# Side-chain recognition between a minibinder and a Crp/Fnr regulator

The surface covered by the binder was a largely helical patch on a Crp/Fnr family transcriptional regulator from Dyadobacter. It mixed basic and aromatic side chains with aliphatic ones and was bordered by loops. The binder was a 92-residue miniprotein.

Target sequence: MNKSRLITYLSHLHPIRPEFEELLSKKLQQHIFKKGRALREPLRSSSVWFVAHGILKASYYDQVGNEHVTRFWHEDEILLLEVNAYKSIPSADYLIMLEDTVLLSLPDHVIGYCLKNFREAHTLRAMLFHKDRDRAEVLGHLLKLPLADGYGKFREIYPVHRIPVKDVASYLGVHPKRISELRSKR

Starting binder sequence: MKLTKEQILEIVKEALEDFEKERGVKYDKSHAEAMADTLYLLGFGKFNSEQVEEEFTAMMTLSLGPSYKSYLKFKEQKGLDDSFTFEDYLNL

Structure prediction before any mutation:
Amino acid sequence: MNKSRLITYLSHLHPIRPEFEELLSKKLQQHIFKKGRALREPLRSSSVWFVAHGILKASYYDQVGNEHVTRFWHEDEILLLEVNAYKSIPSADYLIMLEDTVLLSLPDHVIGYCLKNFREAHTLRAMLFHKDRDRAEVLGHLLKLPLADGYGKFREIYPVHRIPVKDVASYLGVHPKRISELRSKR
Amino acid sequence: MKLTKEQILEIVKEALEDFEKERGVKYDKSHAEAMADTLYLLGFGKFNSEQVEEEFTAMMTLSLGPSYKSYLKFKEQKGLDDSFTFEDYLNL
Repeated sequence: MNKSRLITYLSHLHPIRPEFEELLSKKLQQHIFKKGRALREPLRSSSVWFVAHGILKASYYDQVGNEHVTRFWHEDEILLLEVNAYKSIPSADYLIMLEDTVLLSLPDHVIGYCLKNFREAHTLRAMLFHKDRDRAEVLGHLLKLPLADGYGKFREIYPVHRIPVKDVASYLGVHPKRISELRSKR
Repeated sequence: MKLTKEQILEIVKEALEDFEKERGVKYDKSHAEAMADTLYLLGFGKFNSEQVEEEFTAMMTLSLGPSYKSYLKFKEQKGLDDSFTFEDYLNL
């Protein structure tokens, strides 16, 4: 079920041959995390992850200890954790589960094998990188808008009802009360 | 007035050869075509040749960098010399 969700997702981006699909079915690893779990090192053992269920945030903590939320992912999204060549994703201290979450991953040597043996893997990787960069740039666009407009756009992109007010506020750079007020009006 | 798909392919072929030599891996010619088609689809025909080469190199580094680091650690841990190539590792 969860593996077929990823295979379906990839197939909508670009046709994949049966041999590649079979390899993914055999080599994908499933990881189940409880709400509140914070990860740092385990996800850095693989450069590519897929959200089959749940939602998570990326955070770093400043010198005073304040949390700054930089990114969200939810179902059918890809995490690209080592994207230094494009300089589009800042390093986060933690990935924190906002719900019980199911992630899928491939070991890095399997990713290398796929890229060596399936030409469509390169096309998929480029498309996924492009999608990831577009999503990472959302914050910069929202911060240029008046808060009510930025929050409105945020709701169109993310399932806001599943994200704590404090995390939305951190992401948009405002006090939580501002978000609580906007959320209570609609 | 911008780069054609064929011009992008030539840039990719040269950069891929350099990557293959540097990393000890071989790709079938059809992979260069797929990579070039992908770059063209993403709008890279609007860039100059240096920018296309940089983006291609970045994509390859992003995609295979972790695998290559894993190969280097594996080779060291097993006491293997350079006759055990990155290609050999990927085929395990």

At the outset, the binder's second helix lay against target Arg119, His122, Thr123 and His130, and its third reached Leu115, Arg125 and Phe129. The loop before the second helix joined the fourth helix in contacting target Lys116.

Nothing was measured in a laboratory: every structure and outcome was a computational prediction. Each trial applied binder edits to the best design so far, called the template.

## 1. Y27F+L64I

Applied to the starting design, Y27F+L64I was predicted to favor binding. Binder loop residue 27 lost its hydroxyl, kept packing against target Lys116 and His122, and also reached Leu115. In the third helix, Ile64 met target Leu115 as leucine had. A more hydrophobic ring may have suited this spot, although neither edit was tested alone. Both entered the template.

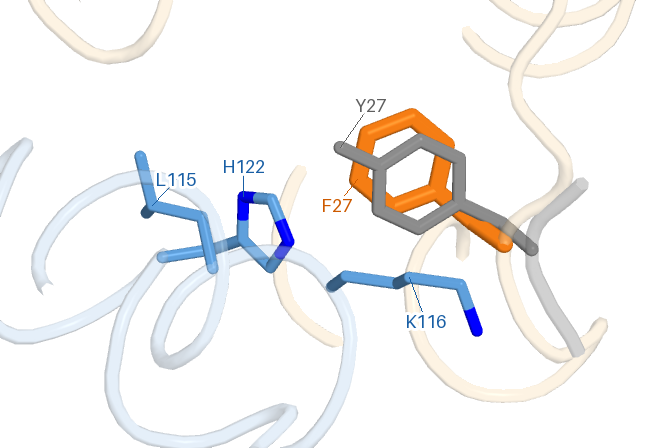
Y27F beside target Leu115, Lys116 and His122, with the old side chain in gray, the new one in orange and target residues in blue. Dashes in these pictures mark polar contacts in a single prediction; the discussion ignores those that don't recur across predictions.

## 2. F44Y+T57S+L62N

With F44Y+T57S+L62N, predicted binding improved. In the third helix, Leu62 had packed against target Glu82, Tyr86 and Phe129. Asn62 kept only Glu82 of these, but formed a backbone hydrogen bond to target Arg125. Binder loop residue Tyr44 newly grazed target Arg133, while position 57 still lacked a steady contact. A polar residue plausibly suited the charged neighbors of position 62, but the credit could not be divided. All three edits were retained.

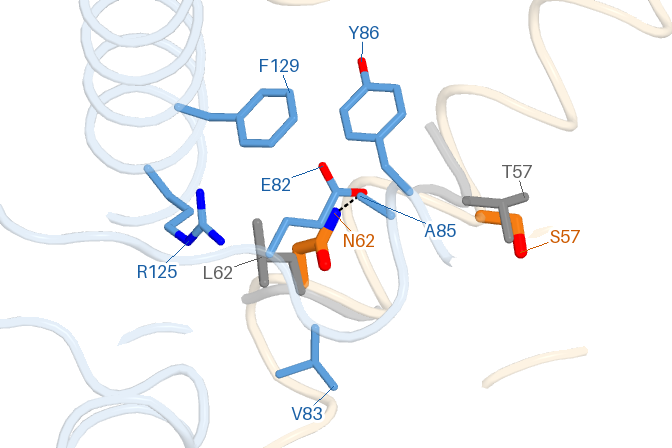
L62N and T57S with target Glu82, Tyr86, Arg125, Phe129 and neighbors.

## 3. L42I+S63P+S67Q

For this binder, L42I+S63P+S67Q was predicted to hinder binding. Ser67, in the third helix, had hydrogen-bonded to the backbone of target Asp108 and Gly112, whereas the longer Gln67 packed against Ile111 and Gly112. Pro63 exchanged packing against target Arg125 for a backbone hydrogen bond, and Ile42 in the second helix met target Ala126 and His130. The pose shifted, and binder Asn62 lost its backbone bond to Arg125. Losing the serine bonds or placing proline in a helix could each have contributed. The template stood.

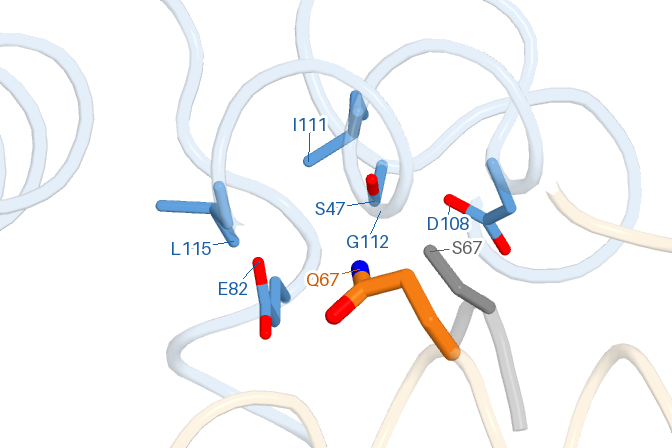
S67Q with target Asp108, Ile111, Gly112 and neighbors.

## 4. E33K+P66Y

Applied to the template, E33K+P66Y was predicted to be binding-neutral. Pro66, in the third helix, had only brushed target Asp108, while Tyr66 packed against Ser47, Glu82 and Asp108. The charge reversal at position 33 in the second helix removed a marginal contact with target Arg119. Binder His31 also lost its hydrogen bond to target His122, so gains and losses may have cancelled. Neither edit was kept.

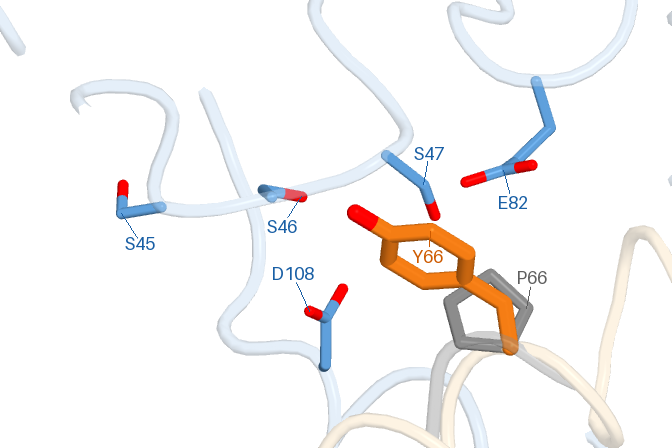
P66Y with target Ser47, Glu82, Asp108 and neighbors.

## 5. M60F

With M60F, binding to the target would probably be improved, the model indicated. Met60, in the third helix, had no steady contact in the template, and Phe60 only grazed target His122, too little to explain the gain. Elsewhere, binder Glu55 regained a salt bridge with target Arg133, Met59 packing with target Ala126, and Lys26 a backbone hydrogen bond with target Lys116. The rigid ring may have helped seat the binder indirectly. M60F joined the template.

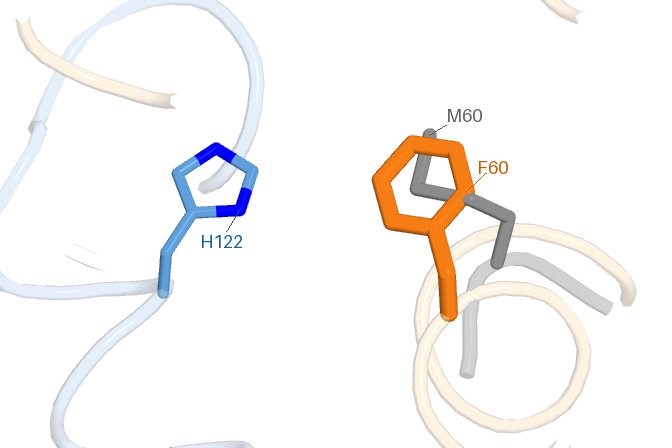
M60F near target His122.

## 6. S63Y

For this binder, S63Y was predicted to hinder binding severely. Ser63 had packed against target Arg125. Tyr63 kept that contact and added packing and a hydrogen bond to the backbone of target Ala126, so the contacts alone did not explain the loss. One inference was that a large ring fitted poorly where the third helix approached the target closely. Serine stayed.

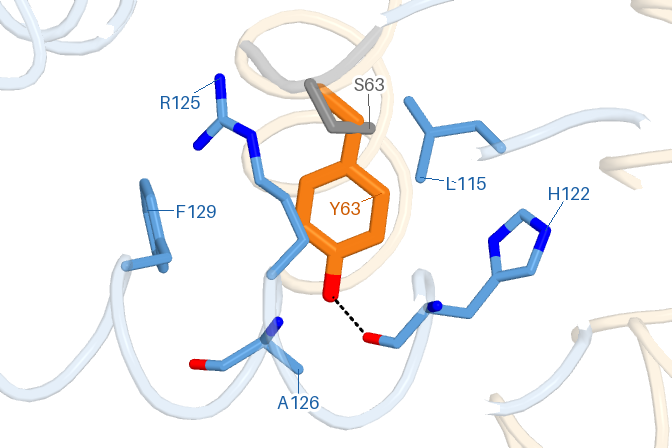
S63Y among target Leu115, His122, Arg125, Ala126 and Phe129.

## 7. K26S+A58E+Q77E

Applied to the template, K26S+A58E+Q77E left predicted binding about the same. Loop residue Ser26 kept the backbone hydrogen bond to target Lys116 and added another bond to it. In the third helix, Glu58 packed against target Phe129, which alanine had only brushed, and position 77 stayed clear of the target. Binder Leu90 lost its packing against Lys116. The edits were set aside.

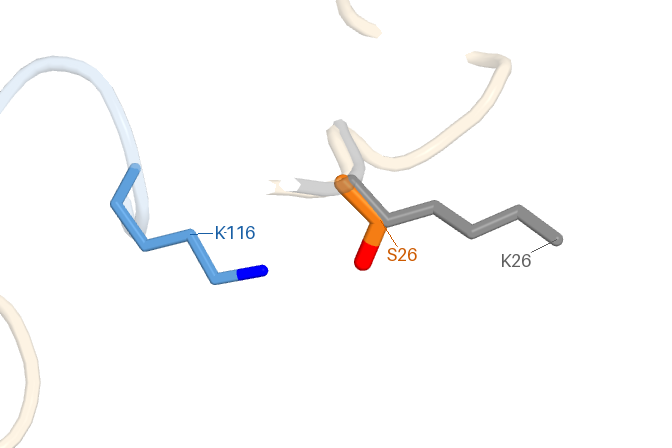
K26S beside target Lys116.

## 8. A58E

With A58E alone, predicted binding was essentially untouched. The longer, acidic side chain packed against target Phe129 and formed a salt bridge with Lys87, while binder Thr38 lost contact with target Ala126. Exposed ion pairs often repay little more than the cost of shedding water, which may have applied here. Alanine stayed.

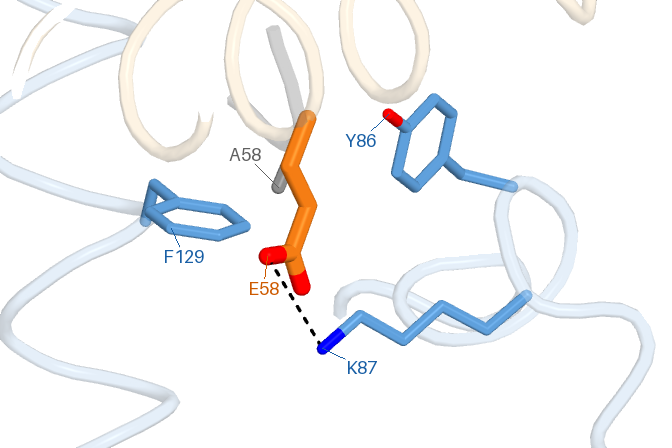
A58E with target Tyr86, Lys87 and Phe129.

## 9. H31W

For this binder, H31W was predicted to weaken binding greatly. His31, in the second helix, had hydrogen-bonded to target His122 and the backbone of Leu115, and had packed against Lys116, Arg119 and His122. Trp31 retained only the His122 contacts, and binder Phe27 lost its own packing there. A new salt bridge between binder Asp37 and target Arg119 did not compensate. The site appeared to suit a compact imidazole, whose two nitrogens can both form hydrogen bonds, better than a bulky indole. Histidine stayed.

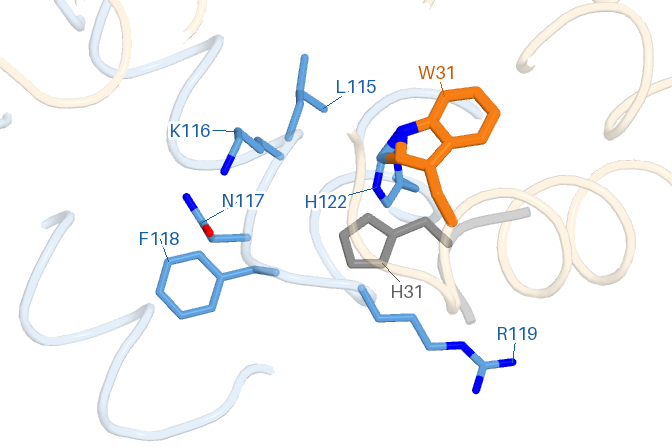
H31W with target Leu115 through Arg119, and His122.

## 10. A34T+I64L+P66L

Applied to the template, A34T+I64L+P66L was computed to be binding-neutral. Thr34, in the second helix, packed against target Arg119 as alanine had. Leu64 kept target Leu115 and added Gly112, while Leu66 traded target Ser47 and Asp108 for Glu82. Binder Tyr44 gained a hydrogen bond to target His130, but Asn62 lost its backbone bond to Arg125. These positions seemed tolerant, and the template was unchanged.

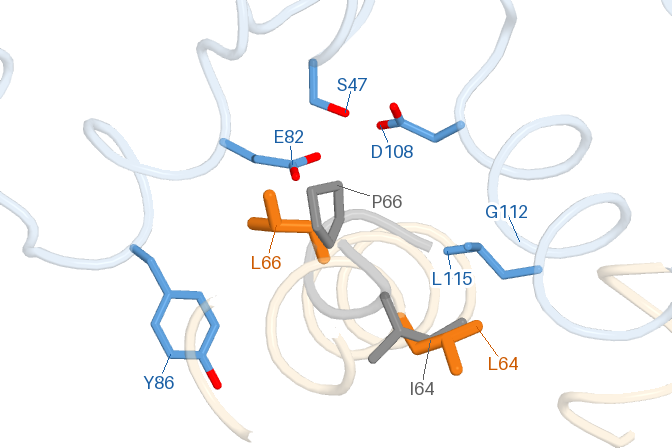
P66L and I64L with target Ser47, Glu82, Asp108, Gly112, Leu115 and Tyr86.

## 11. Q77E

With Q77E alone, binding was expected to be unaffected. Neither glutamine nor glutamate steadily touched the target, so the added charge apparently lay too far away to matter. The edit was dropped.

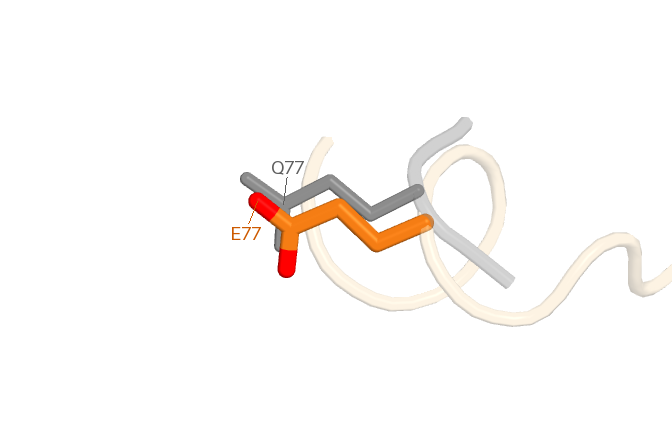
Q77E, with no target residue close enough to be drawn.

## 12. D37T+F60S+N62V

For this binder, D37T+F60S+N62V was predicted to impair binding severely. No reliable pose emerged, so new contacts could not be assigned. Asp37 had made no steady contact, but Phe60 had been beneficial, and Asn62 had hydrogen-bonded to target Arg125 and packed against Phe129. Removing the ring or the amide may have mattered, as may adding β-branched residues, which suit helices poorly. No single cause was isolated, and the template stood.

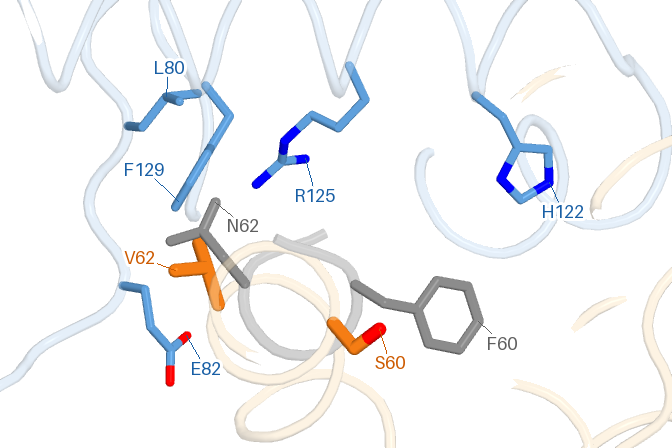
N62V and F60S laid onto the template's pose, with target Leu80, Glu82, His122, Arg125 and Phe129.

## 13. K26S

Applied alone, K26S was predicted to be binding-neutral. Ser26 again added a hydrogen bond to target Lys116, while binder His31 lost its bond to target His122 and Leu90 its packing against Lys116. The backbone bond, available to either residue, may have mattered more than the side chain. Lysine stayed.

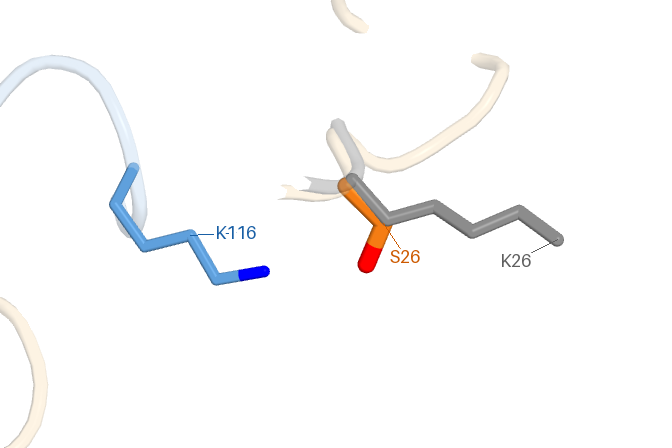
K26S and target Lys116.

## 14. K26S+A58E

With K26S+A58E, modelled binding was again about level. Ser26 bonded to target Lys116 as before. Glu58 packed against target Phe129 but now hydrogen-bonded to Tyr86, with no bridge to Lys87. Such changing partners suggested a mobile side chain with no firm anchor. Neither edit was adopted.

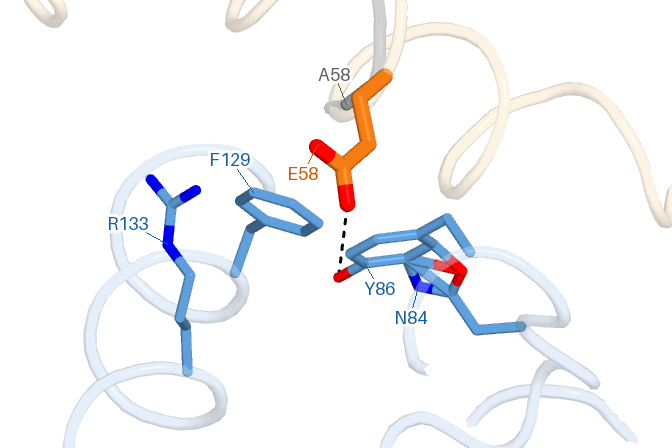
A58E with target Asn84, Tyr86, Phe129 and Arg133.

## 15. K26S+Y89H

For this binder, K26S+Y89H made little predicted difference. Ser26 repeated its bonds to target Lys116. In the fourth helix, Tyr89 had packed against target His109, which the smaller His89 only skimmed, suggesting that this contact contributed little. The template was unchanged.

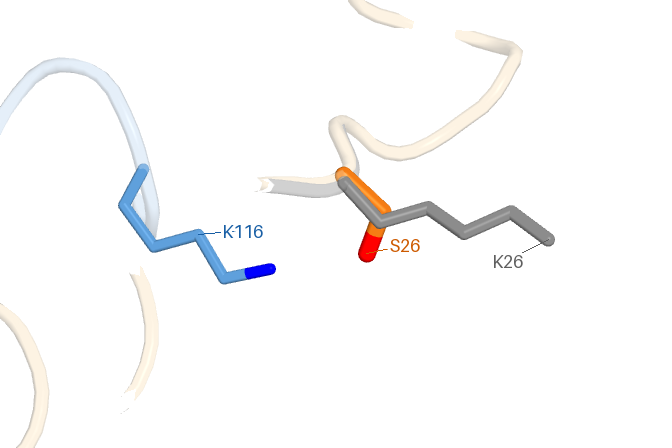
K26S next to target Lys116.

## 16. N62D

Applied to the template, N62D was predicted to be binding-neutral. Asp62 kept the backbone hydrogen bond to target Arg125 and the packing against Phe129, lost the other bond to Arg125, and gained contact with Val83. No salt bridge appeared, so a short polar shape seemed more relevant than charge. Asparagine stayed.

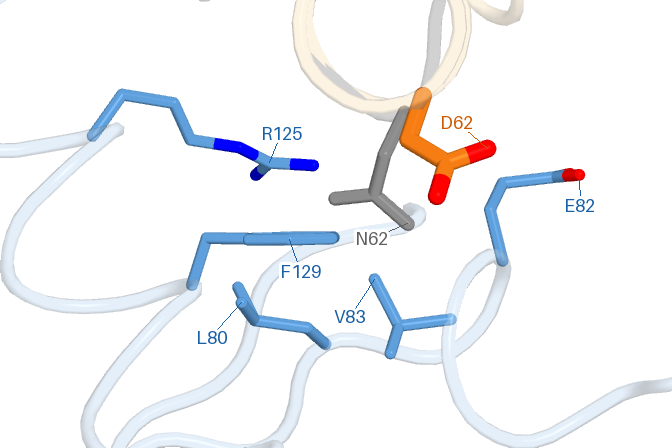
N62D with target Leu80, Glu82, Val83, Arg125 and Phe129.

## What the target favored

The best design came from trial 5 and carried Y27F+F44Y+T57S+M60F+L62N+L64I. Its interface was confidently modelled, and its predicted binding was far better than that of the starting design.

Final binder sequence: MKLTKEQILEIVKEALEDFEKERGVKFDKSHAEAMADTLYLLGYGKFNSEQVEEEFSAMFTNSIGPSYKSYLKFKEQKGLDDSFTFEDYLNL

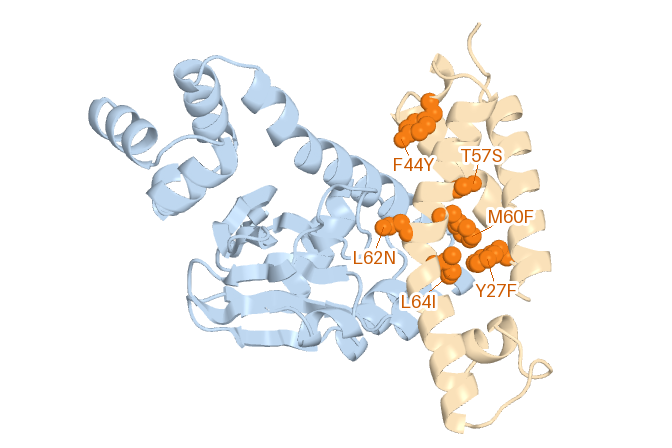
The final complex, with the target in pale blue, the binder in pale orange and side chains differing from the start as orange spheres.

The predictions favored a compact hydrogen-bonding histidine at binder position 31, facing target Leu115 and His122, and a small serine at 63 against target Arg125. They also favored phenylalanine at 60, the only improvement isolated to one edit. Evidence from grouped edits supported phenylalanine at 27 and a short polar residue at 62, where aspartate matched asparagine. Either aliphatic residue tried at 64 served against target Leu115, and Ser67 bonded to the target backbone. Binder Glu55 and Glu87 formed salt bridges with target Arg133 and Lys116, though neither was varied.

Binder positions 26, 58, 66 and 77 tolerated change without predicted gain. The predictions argued most clearly against tryptophan at 31 and tyrosine at 63, and also against the combinations L42I+S63P+S67Q and D37T+F60S+N62V. Overall, they favored close fit along the target's helical face over added bulk or extra peripheral contacts.